# Designing an antibody Fv against dihydroneopterin aldolase

The target is dihydroneopterin aldolase from Lentisphaerota.

Target sequence: MNDKIFIRNLKMKTIVGTLPEERLTPREVILNVVLECDTRPAAAKDDLMLAVNYLDVHDQLINLGKTSQYYLIETLAQAAAELCLSLAGVQSVTVTVDKPGALSHSDSVAVEISRSK

Starting antibody, numbered sequentially along each chain: VH: EVQLVESGGALVQPGRSLRLSCAASGFTFDDFGMHWVRQAPGKGLEWVSGISWDGRNTGYADSVKGRFTISRDNAKNSLYLQVNSLRAEDTALYYCVKRREAGLYFPTEDEKEDYWGQGTLVTVSS VL: DIVMTQFPLSLPVTPGEPASISCRSSQSLLHSDGYNYLDWYLQKPGQSPQLLIYLASNRYSGVPDRFSGSGSGTDFTLKISRVEAEDVGVYYCMQSVGDITFGQGTRLEIK

A model of the two together, with the target as the first chain:
């Protein structure tokens, strides 16, 4: 089953990068998350208890940003994916982590990963 | 308006200790890392120490490692420097500093701003 | 630590004339993001340092366009196209690719 729930343009401040100042002051990164799940049970009964709790995913991703200190956006993406997969009903996840201004002549650098249970 | 107000500087004998404080206002203090920079009378600038927004990471210049401890209290919007085993060469005006963020991406005004206090004077003399 | 060397250390200038200050680092200040982490500060008499130029060539807010920065890697220059009386003070270069270090300072004076 590949029904999808999108959390679009989740903005968070997090410690990421290798510069000394980057280790001290959080930088904004932008996450895009696609959760793959089966939405039919929740829809059949119109029952919140059968739905993927995407508010909980959102809140846990915000907390991951506040508590982590990764050097690489790849590592942040992996941690975000593992967090999403730990939630009930999530079969697979695609996570994009976008770091604005990471290169002088580009708008951003982003990494996208996909993971499955 | 942004203010960084340092205090706690004094005239002390070598080997003594002081606690320097910096009260921050006019910006979201707990969003940013902070620094101490000192300047001996008539001399140049020397970075002393830095601390992350949440206090988990600290750095020190070699000249002060093991003697100075940086800390912060985000509930009080305050930065601290515990200066122990003071030496004559620690005599300086000590500045509290919030630096602009790395790079050119600034979602709010404070990320691009460089704020310095007026300094607090530590004099170490026998 | 990255050593920052400025020259000249003293720079007497006639008002209206150009000035140039050089800064050399013991290691490259070019980071993998393509920026040179070299800033210029001015400390006017009796004042705290104020940022003039960041990332080698970008003027800080409120800095007149007579100030310009250039250079890459290990060699950097601050230029003032026409010195004014208010430009008197000590100029410092600073690197932030590693733990922060400053140059020794260049004292600009009106003669």
């Amino acid at each position: 089953m590949n029904d999808k729930i999108f959390i679009r343009n989740l903005k968070m401040k997090t410690i990421v990068g290798t510069l000394p100042e980057e280790r001290l002051t959080p930088r904004e990164v932008i996450l895009n998350v696609v959760l793959e799940c089966d939405t039919r049970p929740a829809a059949a009964k119109d029952d919140l208890m059968l739905a993927v709790n995407y508010l909980d995913v959102h809140d846990q991703l915000i907390n991951l940003g506040k508590t982590s200190q990764y050097y690489l956006i790849e590592t942040l993406a992996q941690a975000a994916a593992e967090l999403c997969l730990s939630l009930a009903g999530v079969q697979s996840v695609t996570v994009t982590v976008d770091k604005p201004g990471a290169l002088s002549h580009s708008d951003s650098v982003a990494v996208e990963i996909s993971r499955s249970k | 308006e942004v203010q960084l107000v340092e205090s706690g500087g004094a005239l002390v004998q070598p080997g003594r200790s002081l606690r320097l404080s910096c009260a921050a206002s006019g910006f979201t203090f707990d969003d940013f890392g902070m620094h101490w920079v000192r300047q001996a009378p008539g001399k140049g600038l020397e970075w002393v120490s830095g601390i992350s927004w949440d206090g988990r990471n600290t750095g020190y210049a070699d000249s002060v490692k093991g003697r100075f401890t940086i800390s912060r209290d985000n509930a009080k919007n305050s930065l601290y420097l515990q200066v122990n085993s003071l030496r004559a060469e620690d005599t300086a005006l000590y500045y509290c500093v919030k630096r602009r963020e790395a790079g050119l991406y600034f979602p709010t005004e404070d990320e691009k701003e460089d704020y310095w206090g007026q300094g607090t004077l530590v004099t170490v003399s026998s | 630590d990255i050593v920052m060397t400025q020259f000249p250390l003293s720079l007497p200038v006639t008002p209206g004339e150009p000035a140039s200050i050089s800064c050399r680092s013991s290691q490259s200040l070019l980071h993998s993001d393509g920026y040179n982490y070299l800033d210029w500060y001015l400390q006017k008499p009796g004042q705290s340092p104020q940022l003039l130029i960041y990332l080698a060539s970008n003027r800080y807010s409120g800095v007149p366009d007579r100030f310009s920065g250039s250079g890459s890697g290990t060699d950097f220059t601050l230029k003032i196209s026409r010195v004014e009386a208010e430009d008197v003070g000590v100029y410092y270069c600073m690197q932030s690719v590693g733990d922060i270090t400053f140059g020794q300072g260049t004292r600009l004076e009106i003669k």

All structures and effects on binding described here are computed, and none has been tested by experiment.

## Trial 1: VH G50Y

VH G50, in CDR-H2, only grazes target L24. What happens when tyrosine puts an aromatic ring here?

Result: Predicted binding is about the same, so the starting design remains the reference, the best design so far on which each trial is built. VH Y50 rests against target L24. Elsewhere, VH E101 gains a hydrogen bond to target T25 but comes close to the like charge of target E21, so gains and costs may cancel.

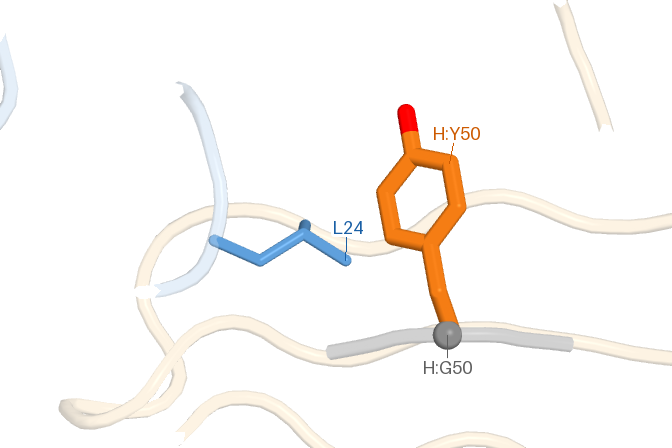
VH G50Y beside target L24, with the old side chain in gray, the new one in orange and target residues in blue. The close-ups each come from a single predicted structure, whose polar contacts are dashed; the text follows the consensus of the predictions, so the two can differ.

## Trial 2: VL G98V

In CDR-L3, VL G98 makes faint contact with target P20. Does a branched, nonpolar valine suit this spot?

Result: The variant is predicted to bind worse and is dropped. Valine engages target P20 no more than glycine does. CDR-H3 gains hydrogen bonds to target T25 and R27, while VH Y105 gives up its packing and hydrogen bond with target E28 to lie against target D107. Losing glycine's flexibility may unsettle the neighboring loops.

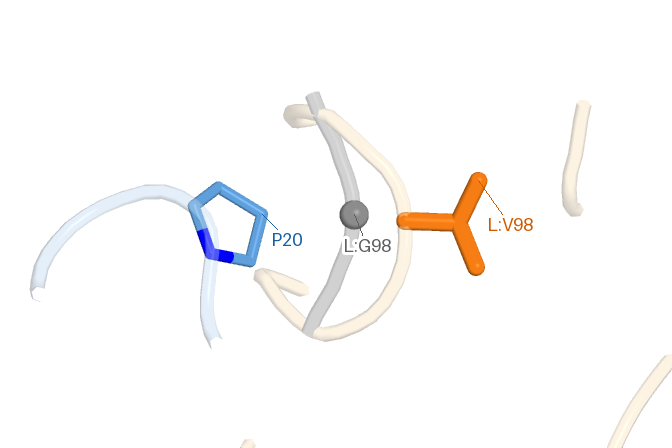
VL G98V with target P20.

## Trial 3: VL Y37P

VL Y37, in CDR-L1, lies against target L19. Can proline take its place?

Result: The calculation strongly disfavors the substitution, and the reference stays. No reliable bound arrangement emerges. Proline removes the aromatic surface, lacks a backbone NH and restricts the chain's shape, any of which could be responsible.

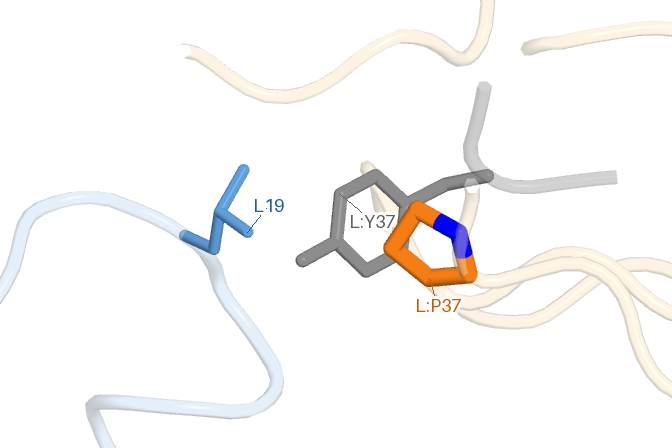
VL Y37P with target L19.

## Trial 4: VH G50E

The reference still has glycine at VH position 50, just within reach of target L24. How does a flexible, negatively charged glutamate fare?

Result: The modelled interface neither improves nor deteriorates appreciably, and glycine stays. VH E50 packs against target L24, presumably through its methylene groups. As with tyrosine, more contact with this leucine brings no net gain.

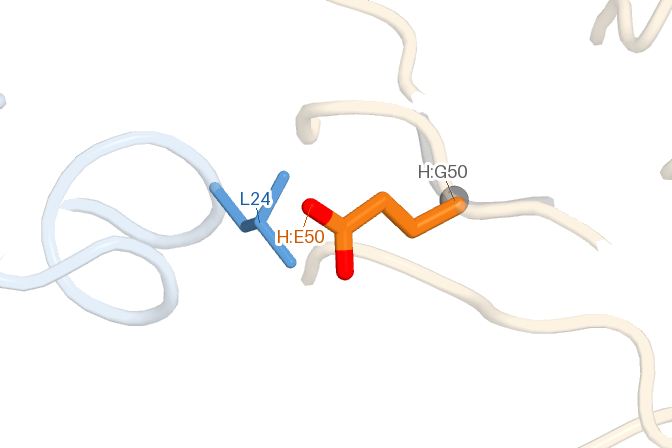
VH G50E beside target L24.

## Trial 5: VH G50F

Phenylalanine offers tyrosine's ring without the hydroxyl. What does it do in place of VH G50, which scarcely meets target L24?

Result: Predicted binding is weaker, and the reference is unchanged. VH F50 contacts target L24, while VH R56 loses its packing against target T67. Since tyrosine and glutamate are tolerated, a large side chain here may need a polar tip, though the contacts do not establish this.

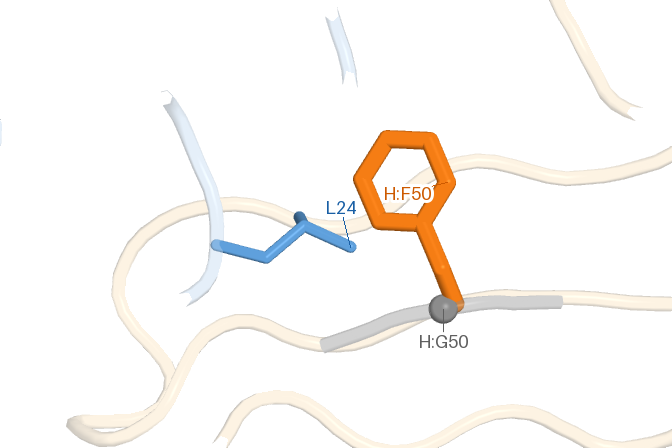
VH G50F beside target L24.

## Trial 6: VH G33N

VH G33, in CDR-H1, hydrogen-bonds through its backbone to target T25. What follows when it becomes asparagine, a small polar residue?

Result: The variant is predicted to bind far worse and is discarded. It cannot be placed on the target with confidence. The close backbone approach probably leaves little room for a side chain, or needs a conformation that glycine adopts most easily.

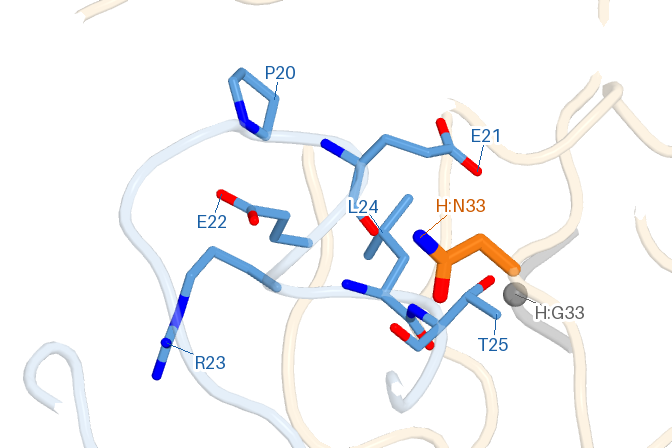
VH G33N laid onto the reference's pose, with target residues P20 through T25.

## Trial 7: VH P107H

VH P107, in CDR-H3, brushes target E28. Does histidine, which can donate a hydrogen bond, make a difference?

Result: The calculation shows no clear preference, so proline stays. VH H107 packs against target E28 and hydrogen-bonds to it, but VH Y105 loses those same interactions. The glutamate appears simply to change partners.

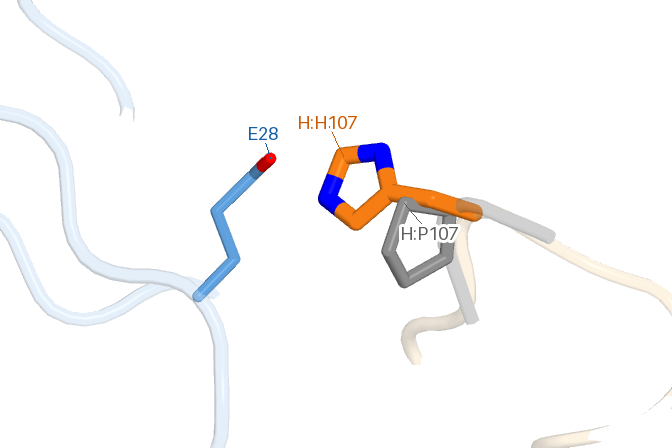
VH P107H with target E28.

## Trial 8: VH N57I

In CDR-H2, VH N57 forms a hydrogen bond with target Q69. How does isoleucine, similar in size but nonpolar, compare?

Result: The variant is predicted to bind better and becomes the reference. VH I57 nestles against target R23 and Q69. VH R56 stops packing against that glutamine, and VH E101 gains a hydrogen bond to target T25. Arginine and glutamine have hydrocarbon stems, and covering them may be worth more than a hydrogen bond that water could also supply.

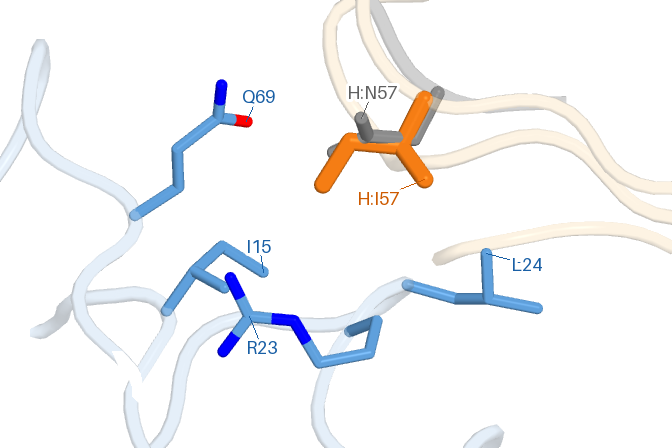
VH N57I among target I15, R23, L24 and Q69.

## Trial 9: VH S52F

The small VH S52, also in CDR-H2, sits against target L24. What if the leucine meets a large, hydrophobic phenylalanine instead?

Result: Predicted binding is much weaker, and serine is retained. The model gives no dependable picture of the complex. A plausible reason is that serine already fills the available space, so a ring would crowd the target.

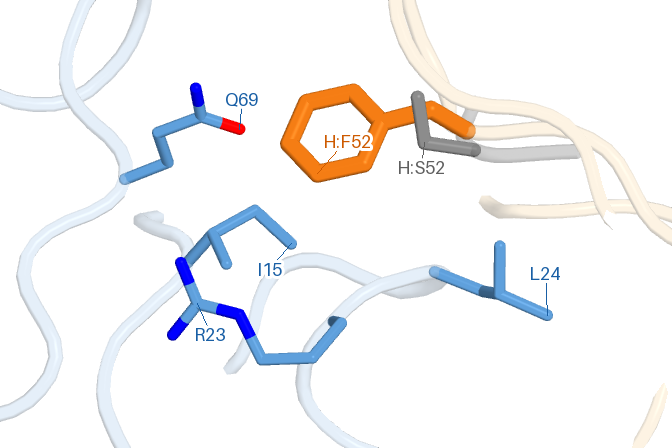
VH S52F with target I15, R23, L24 and Q69.

## Trial 10: VH W53Y

VH W53, in CDR-H2, lies against target I15 and P26, and its backbone hydrogen-bonds to that of target L24. How does the smaller tyrosine ring perform?

Result: Predicted binding hardly changes, and the reference keeps tryptophan. VH Y53 preserves these contacts and adds a hydrogen bond to the backbone of target K66. Either ring seems to cover the nonpolar patch, with the new bond perhaps making up for the smaller surface.

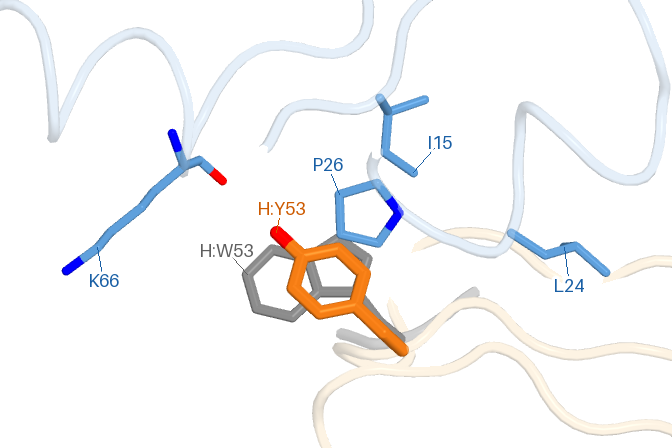
VH W53Y with target I15, L24, P26 and K66.

## Trial 11: VH A102P

VH A102, in CDR-H3, has only glancing contact with target L19 and E22. What does proline do at this point in the loop?

Result: The modelled interface improves, making VH N57I/A102P the reference. VH P102 fits against target L19, E21 and E22, although VH R56 loses its packing against target T67. The ring probably fills space that alanine leaves open, and it may also steady the loop in its bound shape.

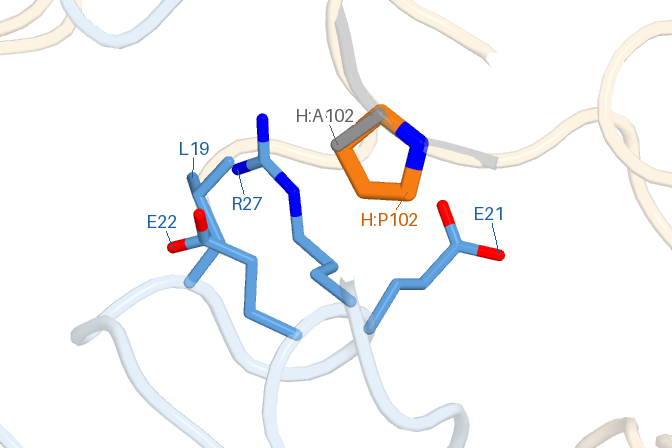
VH A102P among target L19, E21, E22 and R27.

## Trial 12: VH P107S

In the current reference, VH P107 rests against target E28. What comes of exchanging this proline for a more flexible serine?

Result: The substitution is favored by the calculation, and the reference becomes VH N57I/A102P/P107S. Serine keeps the contact with target E28, and the gains appear at target R27: VH E101 packs against it, and the backbones of VH P102 and Y105 hydrogen-bond to it. Since histidine brought no gain in an earlier reference, removing proline may not be enough. Serine's small size, perhaps together with VH P102, may let the loop settle around the arginine.

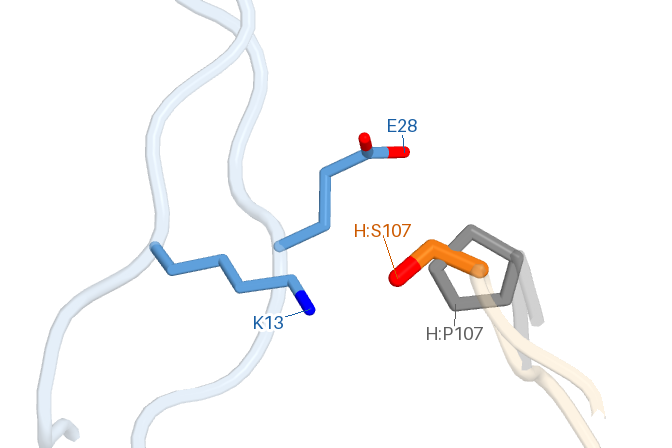
VH P107S with target K13 and E28.

## Trial 13: VH R56T

VH R56, in CDR-H2, donates a hydrogen bond to the backbone of target T67. Does a short, uncharged threonine alter the picture?

Result: The variant is predicted to bind about equally well and is not carried forward. VH T56 hydrogen-bonds to target Q69 instead, and VH Y105 picks up contact with target G101. One polar contact seems to stand in for another, suggesting that the positive charge is dispensable here.

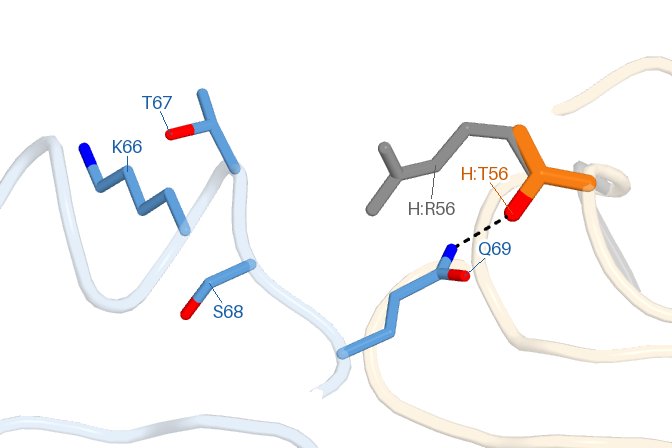
VH R56T with target K66, T67, S68 and Q69.

## Trial 14: VH R99N

VH R99, in CDR-H3, lies along target E21 and forms a salt bridge with it. How does the shorter, neutral asparagine fare?

Result: The modelled interface deteriorates sharply, so arginine stays. VH N99 hydrogen-bonds to target T25, and the salt bridge is gone. VH H35 also loses its hold on target E21, and VH E101 its hydrogen bond to target T25. Added CDR-H2 packing against target L24, T67 and Q69 does not compensate. The likely cost is leaving target E21 in the interface without its countercharge.

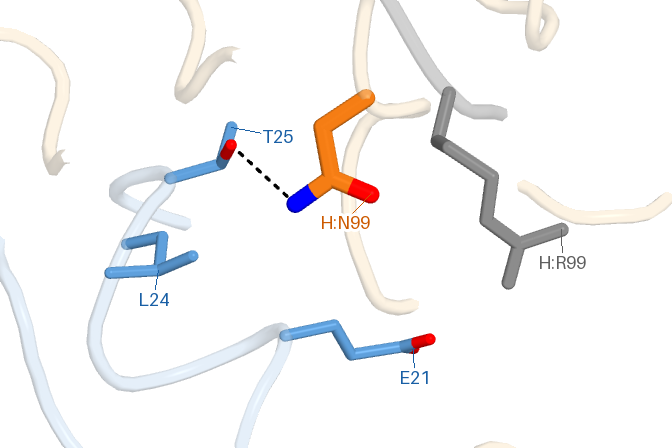
VH R99N with target E21, L24 and T25.

## Trial 15: VH H35L

VH H35, in CDR-H1, both touches target E21 and hydrogen-bonds to it. What happens with leucine, whose side chain is nonpolar?

Result: Predicted binding is essentially unchanged, and histidine is retained. VH L35 only skims target E21 and L24. The histidine's hydrogen bond thus seems to add little net benefit, which points to the lost salt bridge as the larger problem in VH R99N.

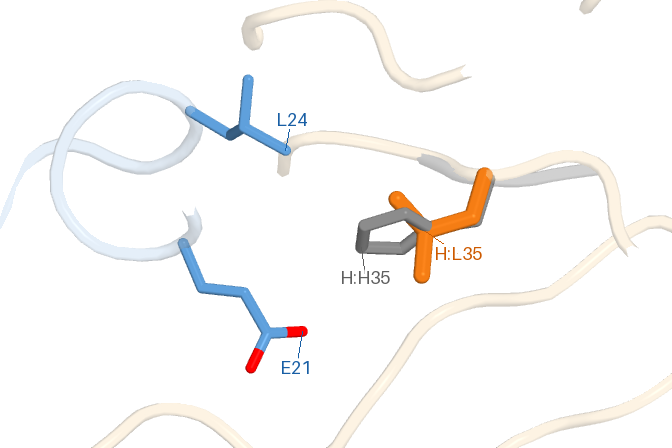
VH H35L with target E21 and L24.

## What this target wants from a binder

The best design overall carries VH N57I/A102P/P107S with VL unchanged, and it is predicted to bind far better than the start.

Final sequence: VH: EVQLVESGGALVQPGRSLRLSCAASGFTFDDFGMHWVRQAPGKGLEWVSGISWDGRITGYADSVKGRFTISRDNAKNSLYLQVNSLRAEDTALYYCVKRREPGLYFSTEDEKEDYWGQGTLVTVSS VL: DIVMTQFPLSLPVTPGEPASISCRSSQSLLHSDGYNYLDWYLQKPGQSPQLLIYLASNRYSGVPDRFSGSGSGTDFTLKISRVEAEDVGVYYCMQSVGDITFGQGTRLEIK

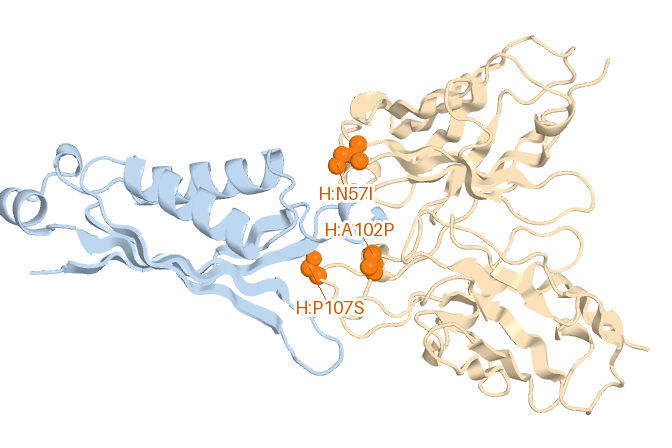
The whole final complex, with the target in pale blue, the binder in pale orange and the side chains of VH N57I/A102P/P107S as orange spheres.

The predictions favor a close fit along target L19 to E28. Its apparent anchors are a positive arginine at VH 99 facing target E21, glycine at VH 33 against target L24 and T25, a small residue at VH 52 beside target L24, and tyrosine at VL 37 on target L19. Each of these preferences rests on a single substitution. At VH 53, either tryptophan or tyrosine covers target I15 and P26. The model also shows salt bridges from VH E111 to target K13 and R27, which no trial probes.

The predicted gains come from a nonpolar isoleucine at VH 57 against target R23 and Q69, proline at VH 102 against target L19, E21 and E22, and serine at VH 107, with which CDR-H3 engages target R27 more fully. VH 35 tolerates leucine and VH 56 threonine, while none of the larger residues tried at VH 50 helps.

The calculation disfavors asparagine at VH 33 or 99, phenylalanine at VH 50 or 52, proline at VL 37 and valine at VL 98. More broadly, it seems to favor keeping tight approaches uncrowded and target E21 paired with a positive charge, and to give little reward to a hydrogen bond that merely replaces another.